# DNA-binding protein (Bacteria candidate phyla): nanobody interface notes

Target, DNA-binding protein, possibly a single domain of it: MKPPRHAVRSLAPRILVAAALMVLSGCQGATPIKTLLDNPGQFDGKTVRIAGNVTSSVGVFGTGAYQVDDGTGTLIVVSKEGGAPREGAQVAVKGVFRAAFTFKTETAAVLLESERTTR

Starting nanobody, numbered sequentially along the chain: QVQLQESGGGLVQAGGSLRLSCKASGITLSRYNTTWYRQAPGKERELVALIFSAGTTFTVDSVKGRFTISRDNVQNTVYLEMNNLKPEDTAVYYCNAQRRKTGEDYWGQGTQVTVSS

Predicted structure:
């Protein structure tokens, strides 16, 4: 029977950030929120992806609404069944963009969530 | 003690208007996300409108253009202005105030809205 020589010797630097940055920096497939808001007619009714930080959130009875900030703008996301992620969460969201309008007391646009990945 | 008090409900004919109020004591609503929910008999409670602490609002499609949420920070009150009411708007309306950073979640007791044809 031979004992192993070097079971563990390393001190690896932390690299967890690489995966999180892919989500946060609008990696492949994510559209900047500013692009959506600047081009509402182009994106209305289209499935899009966004990624960013949850700055506000409410959720009751399986439904939720939350605001995502990706550094270029903010967008309200509505979830019918997945509730709402916590404030401060990093999310990637797929959903249908609705460029609704037009009163100052209503949100100009919304994303109707179909999928969410939370860090 | 924290208390949310809804008022302004009642019986109204179709096409009419009501304004619901959610007056808070013990908390300052501008620091909370405030939501109106409703529950019709035999149905699940559903979101109607919300106003985030920062002032951004959202209204569900079924009431968009008819209902407006607003907040008066001096009166510490959130309103739901309801216009062009329909029989399907008949429900108990509840005010909710949440602040997820602290885990706070407060409910009022509800106010009945009944819309007759």
């Amino acid at each position: 029977m031979k004992p192993p020589r070097h079971a563990v010797r390393s001190l690896a630097p932390r690299i967890l950030v690489a995966a999180a940055l892919m989500v946060l920096s609008g990696c492949q497939g994510a559209t900047p929120i500013k692009t959506l808001l600047d081009n509402p007619g182009q994106f209305d009714g289209k499935t899009v992806r966004i990624a960013g930080n949850v700055t506000s959130s409410v959720g009751v009875f399986g439904t939720g609404a939350y605001q995502v900030d990706d550094g270029t703008g903010t967008l309200i996301v509505v979830s019918k069944e997945g509730g709402a992620p916590r404030e401060g969460a990093q999310v990637a969201v797929k959903g249908v963009f609705r460029a609704a309008f037009t009163f100052k007391t209503e949100t100009a646009a919304v994303l109707l969530e179909s999928e969410r990945t939370t860090r | 003690q924290v208390q949310l008090q809804e008022s302004g409900g009642g019986l109204v004919q179709a096409g009419g208007s009501l304004r619901l109020s959610c007056k808070a004591s013990g908390i300052t609503l501008s620091r909370y996300n405030t939501t109106w929910y409703r529950q019709a008999p035999g149905k699940e409670r559903e979101l109607v409108a919300l106003i985030f602490s920062a002032g951004t609002t959202f209204t569900v499609d079924s009431v968009k253009g008819r209902f407006t949420i607003s907040r008066d920070n001096v009166q510490n009150t959130v309103y739901l202005e309801m216009n062009n009411l329909k029989p399907e708007d008949t429900a108990v309306y509840y005010c909710n105030a949440q602040r997820r950073k602290t885990g706070e979640d407060y409910w009022g007791q509800g106010t009945q809205v009944t819309v007759s044809s």

Both the complexes and the binding outcomes below came from computation: models of each interface were generated and then scored, and nothing was measured.

## CDR2, position 58

The first mutant carried F58Y in CDR2, and it ranked about level with the starting design, which stayed the working design. F58 lay against the target's I76, V78 and V110, a greasy patch, and Y58 kept all three contacts. Tyrosine is still a large aromatic ring, which probably explains why so little changed. The added hydroxyl found no new partner in the model.

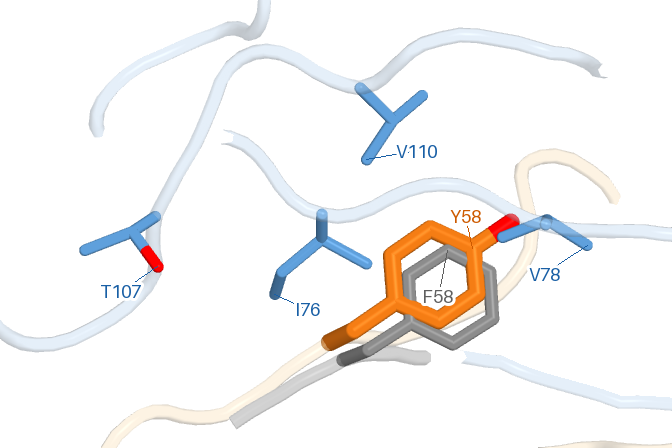
Close-up of F58Y beside the target's I76, V78, T107 and V110, with the old side chain in gray, the new one in orange and target residues in blue. Each close-up shows one of several predicted models, with close polar atoms joined by dashes; the text counts only contacts that most of the models share.

## CDR1 and CDR3

The next mutant had N33G in CDR1 and was predicted to impair binding, so N33 stayed. In the working design, the N33 side chain made H-bonds to the backbone of S57 and to E87, and it also rested against V58. Glycine has no side chain to do any of this, and G33 was not placed reliably in the model. Losing those polar contacts is the likely reason for the drop.

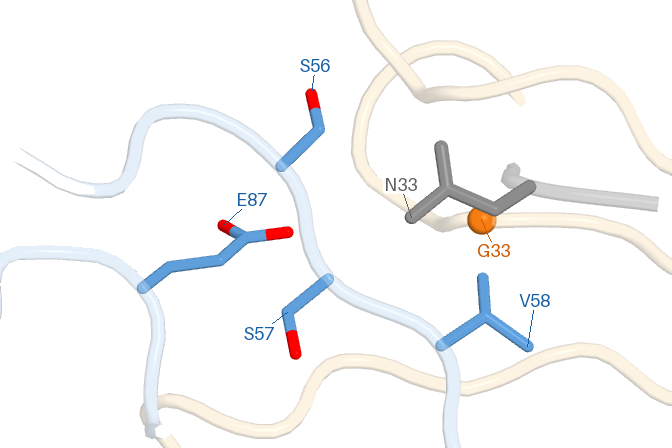
Close-up of N33G with the target's S56, S57, V58 and E87.

N96K, in CDR3, came next. This mutant ranked far worse, and the working design kept N96. The asparagine had only a light contact with the target's V60, so there was little direct interaction to lose. The lysine could not be positioned with confidence. A plausible reading is that a longer, charged side chain suits the surroundings of a hydrophobic valine poorly.

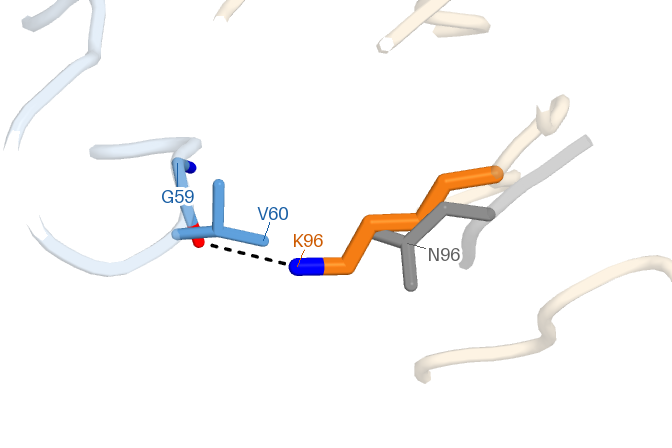
Close-up of N96K near the target's G59 and V60.

Another mutant combined N33K in CDR1 with T57Y in CDR2. It scored far below the working design, and neither mutation was carried forward. N33 again gave up its H-bonds to E87 and the S57 backbone, while T57 had only brushed I76, T105 and E106. Both new side chains were modelled without a dependable position. Each is much bulkier than the one it replaced, which may have been the problem, but the pair cannot be separated.

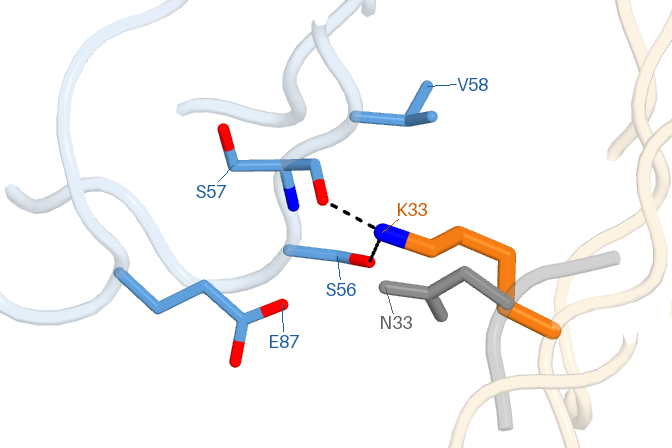
Close-up of N33K with the target's S56, S57, V58 and E87.

## The CDR2 loop

A54D changed a small CDR2 residue to an acidic one. It was predicted to improve binding, and D54 became part of the working design. A54 had made no steady contact with the target. D54 came just within reach of Q67, and its neighbor F52 now touched Q67 as well. A polar side chain probably suits glutamine better than alanine's methyl group does, although the new contact was too slight to account for the gain with any certainty.

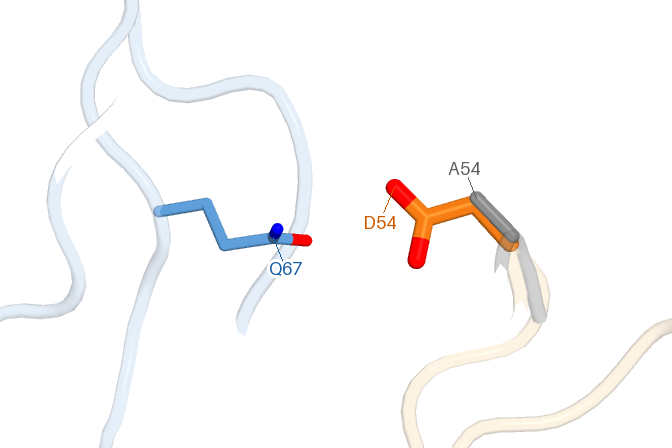
Close-up of A54D beside the target's Q67.

The following mutant paired F52W with D54L, both in CDR2. It was computed to be much less favorable than the working design, which kept F52 and D54. F52 had been in broad contact with S56, A65, Y66, Q67 and I76, and D54 had lightly touched Q67. Neither replacement settled into a trustworthy position. Tryptophan may simply be too large for the space phenylalanine filled, but the loss of D54's charge could have contributed too.

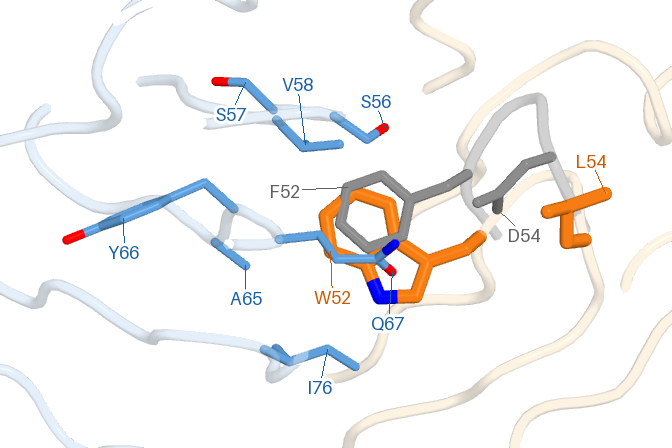
Close-up of F52W and D54L with the target's S56, S57, V58, A65, Y66, Q67 and I76.

D54P and T59V were then tried together. The mutant ranked worse, and both mutations were dropped. P54 traded the slight contact with Q67 for an equally slight one with S56, and F52 no longer touched Q67. V59 lost T59's faint contact with T107, while the framework residue K64 gained one with F101. Proline cannot offer the polar group that aspartate has, which may have mattered here, but the effect of V59 was not isolated.

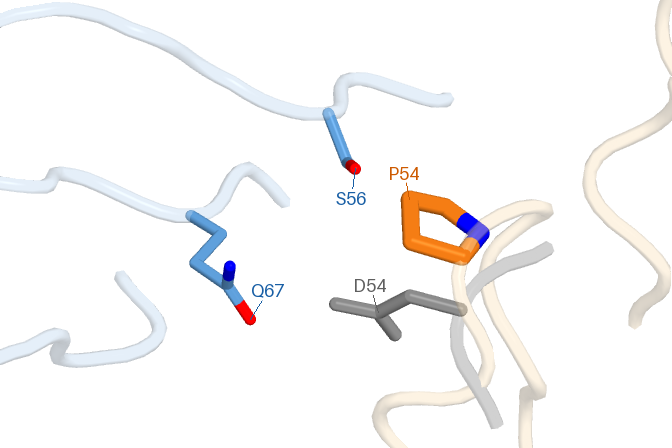
Close-up of D54P with the target's S56 and Q67.

T59V returned in the next mutant, this time with T56M. The pair ranked higher than the working design, and both mutations were carried forward. T56 had made an H-bond to Q67 and touched I76; M56 gave up the H-bond but kept the contact with I76. At position 59, the valine's backbone formed an H-bond to R98. K64 reached F101 but also sat near R98, where two positive charges should repel. Methionine's larger, more hydrophobic side chain plausibly suits I76, though the gain belongs to the pair.

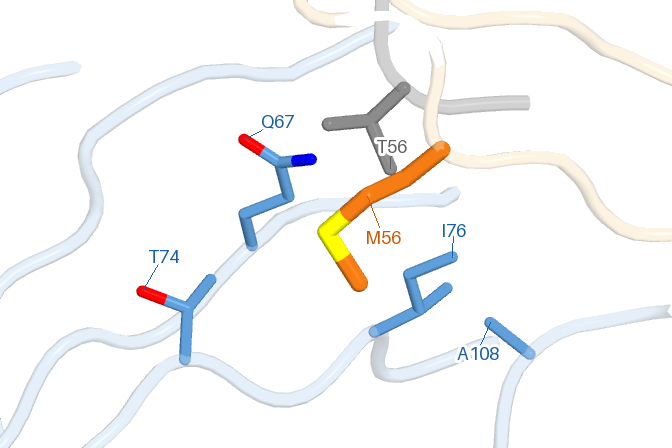
Close-up of T56M with the target's Q67, T74, I76 and A108.

## CDR2, CDR3 and CDR1 in turn

F58Y was tested again, now alongside R100P in CDR3. This mutant scored about the same as the working design, which therefore kept F58 and R100. Y58 held on to V78 and V110 but lost contact with R98. P100 gave up arginine's H-bond to S57 and only grazed S56, S57 and E87. Elsewhere, M56 reached Q67, K101 met E87, and K64 moved out of R98's vicinity. These gains may have offset the losses, but the contacts cannot settle it.

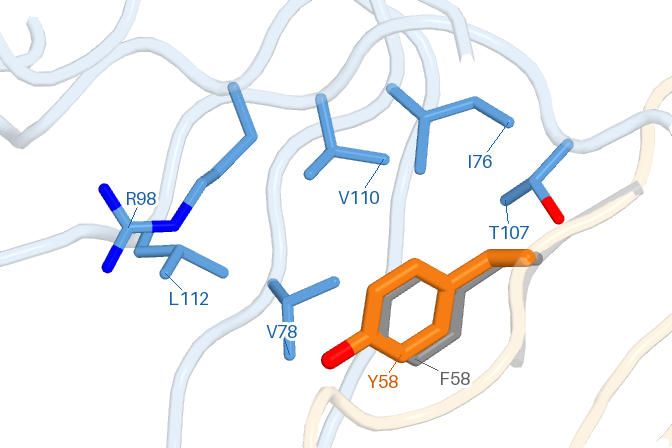
Close-up of F58Y with the target's I76, V78, R98, T107, V110 and L112.

N33Y put a large aromatic residue in CDR1. The mutant ranked far worse, so the asparagine remained. N33 was by then making H-bonds to S56 and to the backbone of S57. The tyrosine had no reliable modelled position, and those H-bonds were not recovered. Tyrosine does carry a polar hydroxyl, so its bulk is the likelier difficulty.

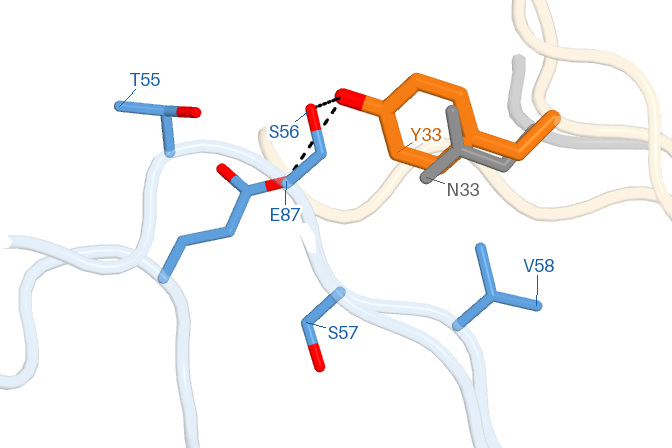
Close-up of N33Y with the target's T55, S56, S57, V58 and E87.

The next mutant joined F52P in CDR2 to N96G in CDR3. It was predicted to impair binding severely, and the working design was left unchanged. F52 had covered S56, A65, Y66, Q67 and I76, whereas N96 had only light contact with V58 and V60. The model was unsure of both replacements. Proline has no aromatic ring to fill phenylalanine's place, a probable cause of trouble, but N96G may have added to it.

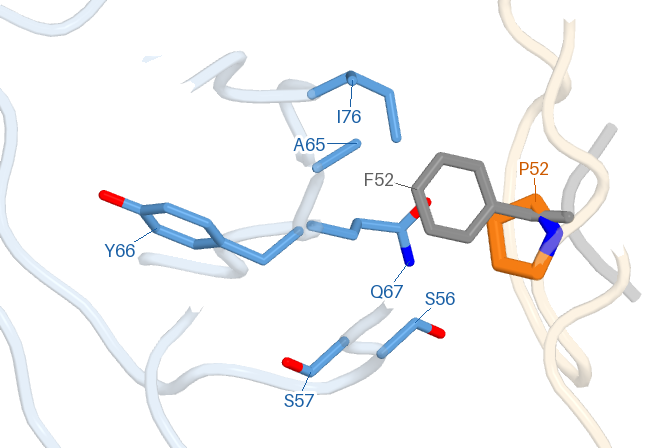
Close-up of F52P with the target's S56, S57, A65, Y66, Q67 and I76.

## CDR2 and its neighbors

F58L replaced the aromatic residue at position 58 with an aliphatic one. It ranked far below the working design, and F58 stayed. L58 still touched V78 and V110 and even gained I76, but it lost R98; nearby, L50 picked up V58. A list of contacts alone would not predict so large a drop. Leucine is smaller than phenylalanine and has no ring, so it may fill this site less well, consistent with tyrosine having been tolerated here.

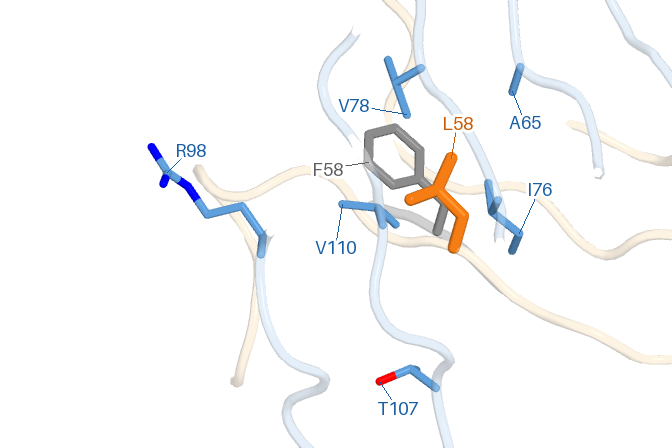
Close-up of F58L with the target's A65, I76, V78, R98, T107 and V110.

V59W in CDR2 was combined with Q98T in CDR3. The outcome was computed to be strongly unfavorable, and neither mutation was kept. W59 found F101 and F103, but the backbone H-bond from position 59 to R98 was gone. T98 lost Q98's side-chain H-bond to the backbone of G59 and kept only a weak contact with V58. Framework residues also let go: Y37 and W107 left V60, and R45 left F61. Tryptophan's bulk may have disturbed the fit, although Q98T could share the blame.

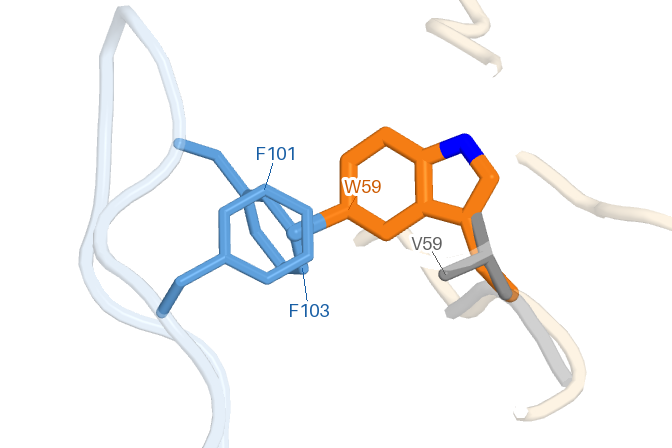
Close-up of V59W with the target's F101 and F103.

D54K reversed the charge at position 54. This mutant scored far below the working design, which retained D54. By this stage D54 was making an H-bond to Q67. The lysine could not be placed with confidence, and the H-bond was lost. Lysine is polar too, so its positive charge or greater length is the more likely reason it failed to substitute.

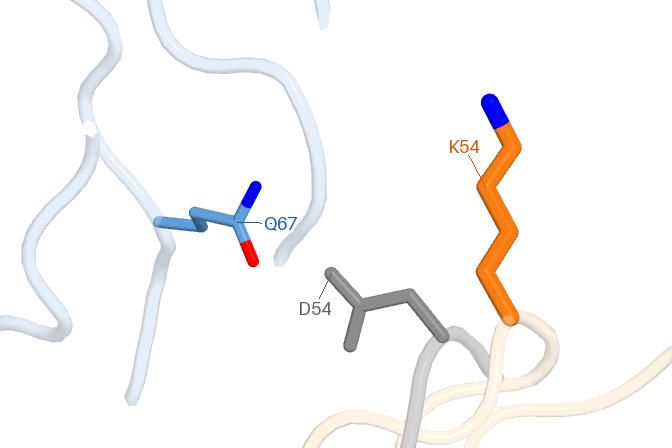
Close-up of D54K beside the target's Q67.

F52L and R100K, in CDR2 and CDR3, were tried together. The pair ranked far worse, and F52 and R100 both stayed. F52 had touched S56, A65, Y66, Q67 and I76; R100 had made an H-bond to S57 and lain against E87. Neither new side chain had a well-defined place in the model. Lysine preserves the positive charge, so leucine's loss of the aromatic ring is a reasonable suspect, but the mutant does not isolate it.

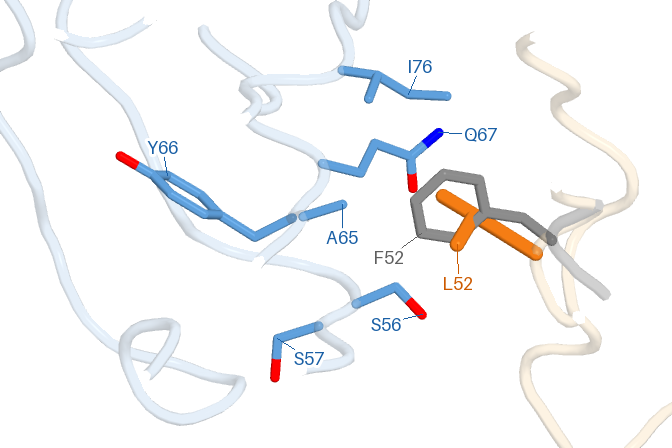
Close-up of F52L with the target's S56, S57, A65, Y66, Q67 and I76.

T57I and F58Y, adjacent mutations in CDR2, went in together. The mutant was predicted to improve binding, and both were adopted. I57 kept the backbone-to-backbone H-bond with A108 and added a backbone H-bond to T107. Y58 retained V78, R98 and V110. Nearby, M56 gained Q67, and V59 gained T105 and T107. F58Y alone had made little difference in the starting design, which hints that T57I mattered more, but it was never tested by itself.

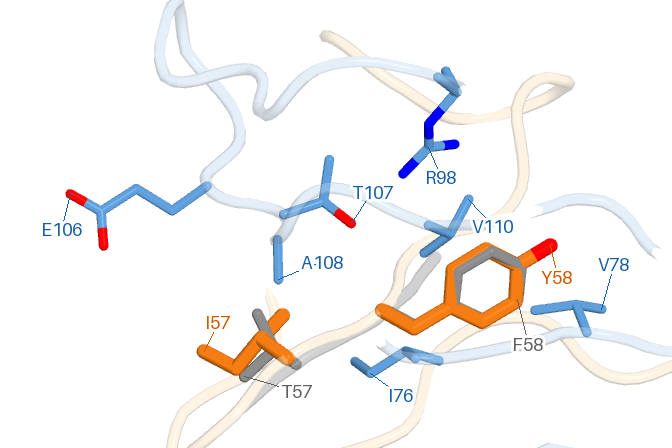
Close-up of T57I and F58Y with the target's I76, V78, R98, E106, T107, A108 and V110.

## The resulting design

The last mutant was the best overall and ranked far better than the starting design. It carries A54D, T56M, T57I, F58Y and T59V, all in CDR2.

Final design: QVQLQESGGGLVQAGGSLRLSCKASGITLSRYNTTWYRQAPGKERELVALIFSDGMIYVVDSVKGRFTISRDNVQNTVYLEMNNLKPEDTAVYYCNAQRRKTGEDYWGQGTQVTVSS

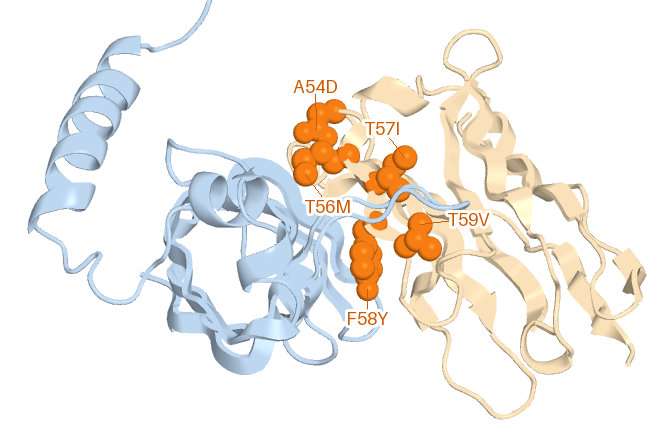
The whole final complex, with the target in pale blue, the binder in pale orange and the side chains that differ from the start as orange spheres.

## What this target wants from a binder

The predictions favor a CDR2 that covers the target's strands with two aromatic residues. Position 58 needs a large ring: phenylalanine and tyrosine were interchangeable when compared directly, while leucine was much worse. Phenylalanine is the safest choice at position 52, where it spans S56 to I76. Tryptophan, proline and leucine all failed there, though always alongside another mutation.

Between them, position 54 favors aspartate, facing Q67. Alanine ranked lower and lysine far lower. Hydrophobic M56, I57 and V59 accompanied gains near I76 and the loop from T105 to A108, but only in combinations, and V59 also appeared in a losing pair.

In CDR1, position 33 calls for a compact, polar asparagine that can make H-bonds around S56 and S57; glycine and tyrosine each ranked worse alone. In CDR3, N96 is best left alone, since lysine there was strongly unfavorable. Q98 and R100 make useful-looking polar contacts with G59 and S57, but their own contributions remain unresolved, and R100P was tolerated alongside F58Y.

The framework also takes part: Y37, R45 and W107 cover V60 and F61, and D61 forms a salt bridge with R98. These residues were never mutated, so keeping them is a precaution. The main things to avoid are added bulk at position 33, positive charge at positions 54 and 96, and loss of the aromatic ring at position 58.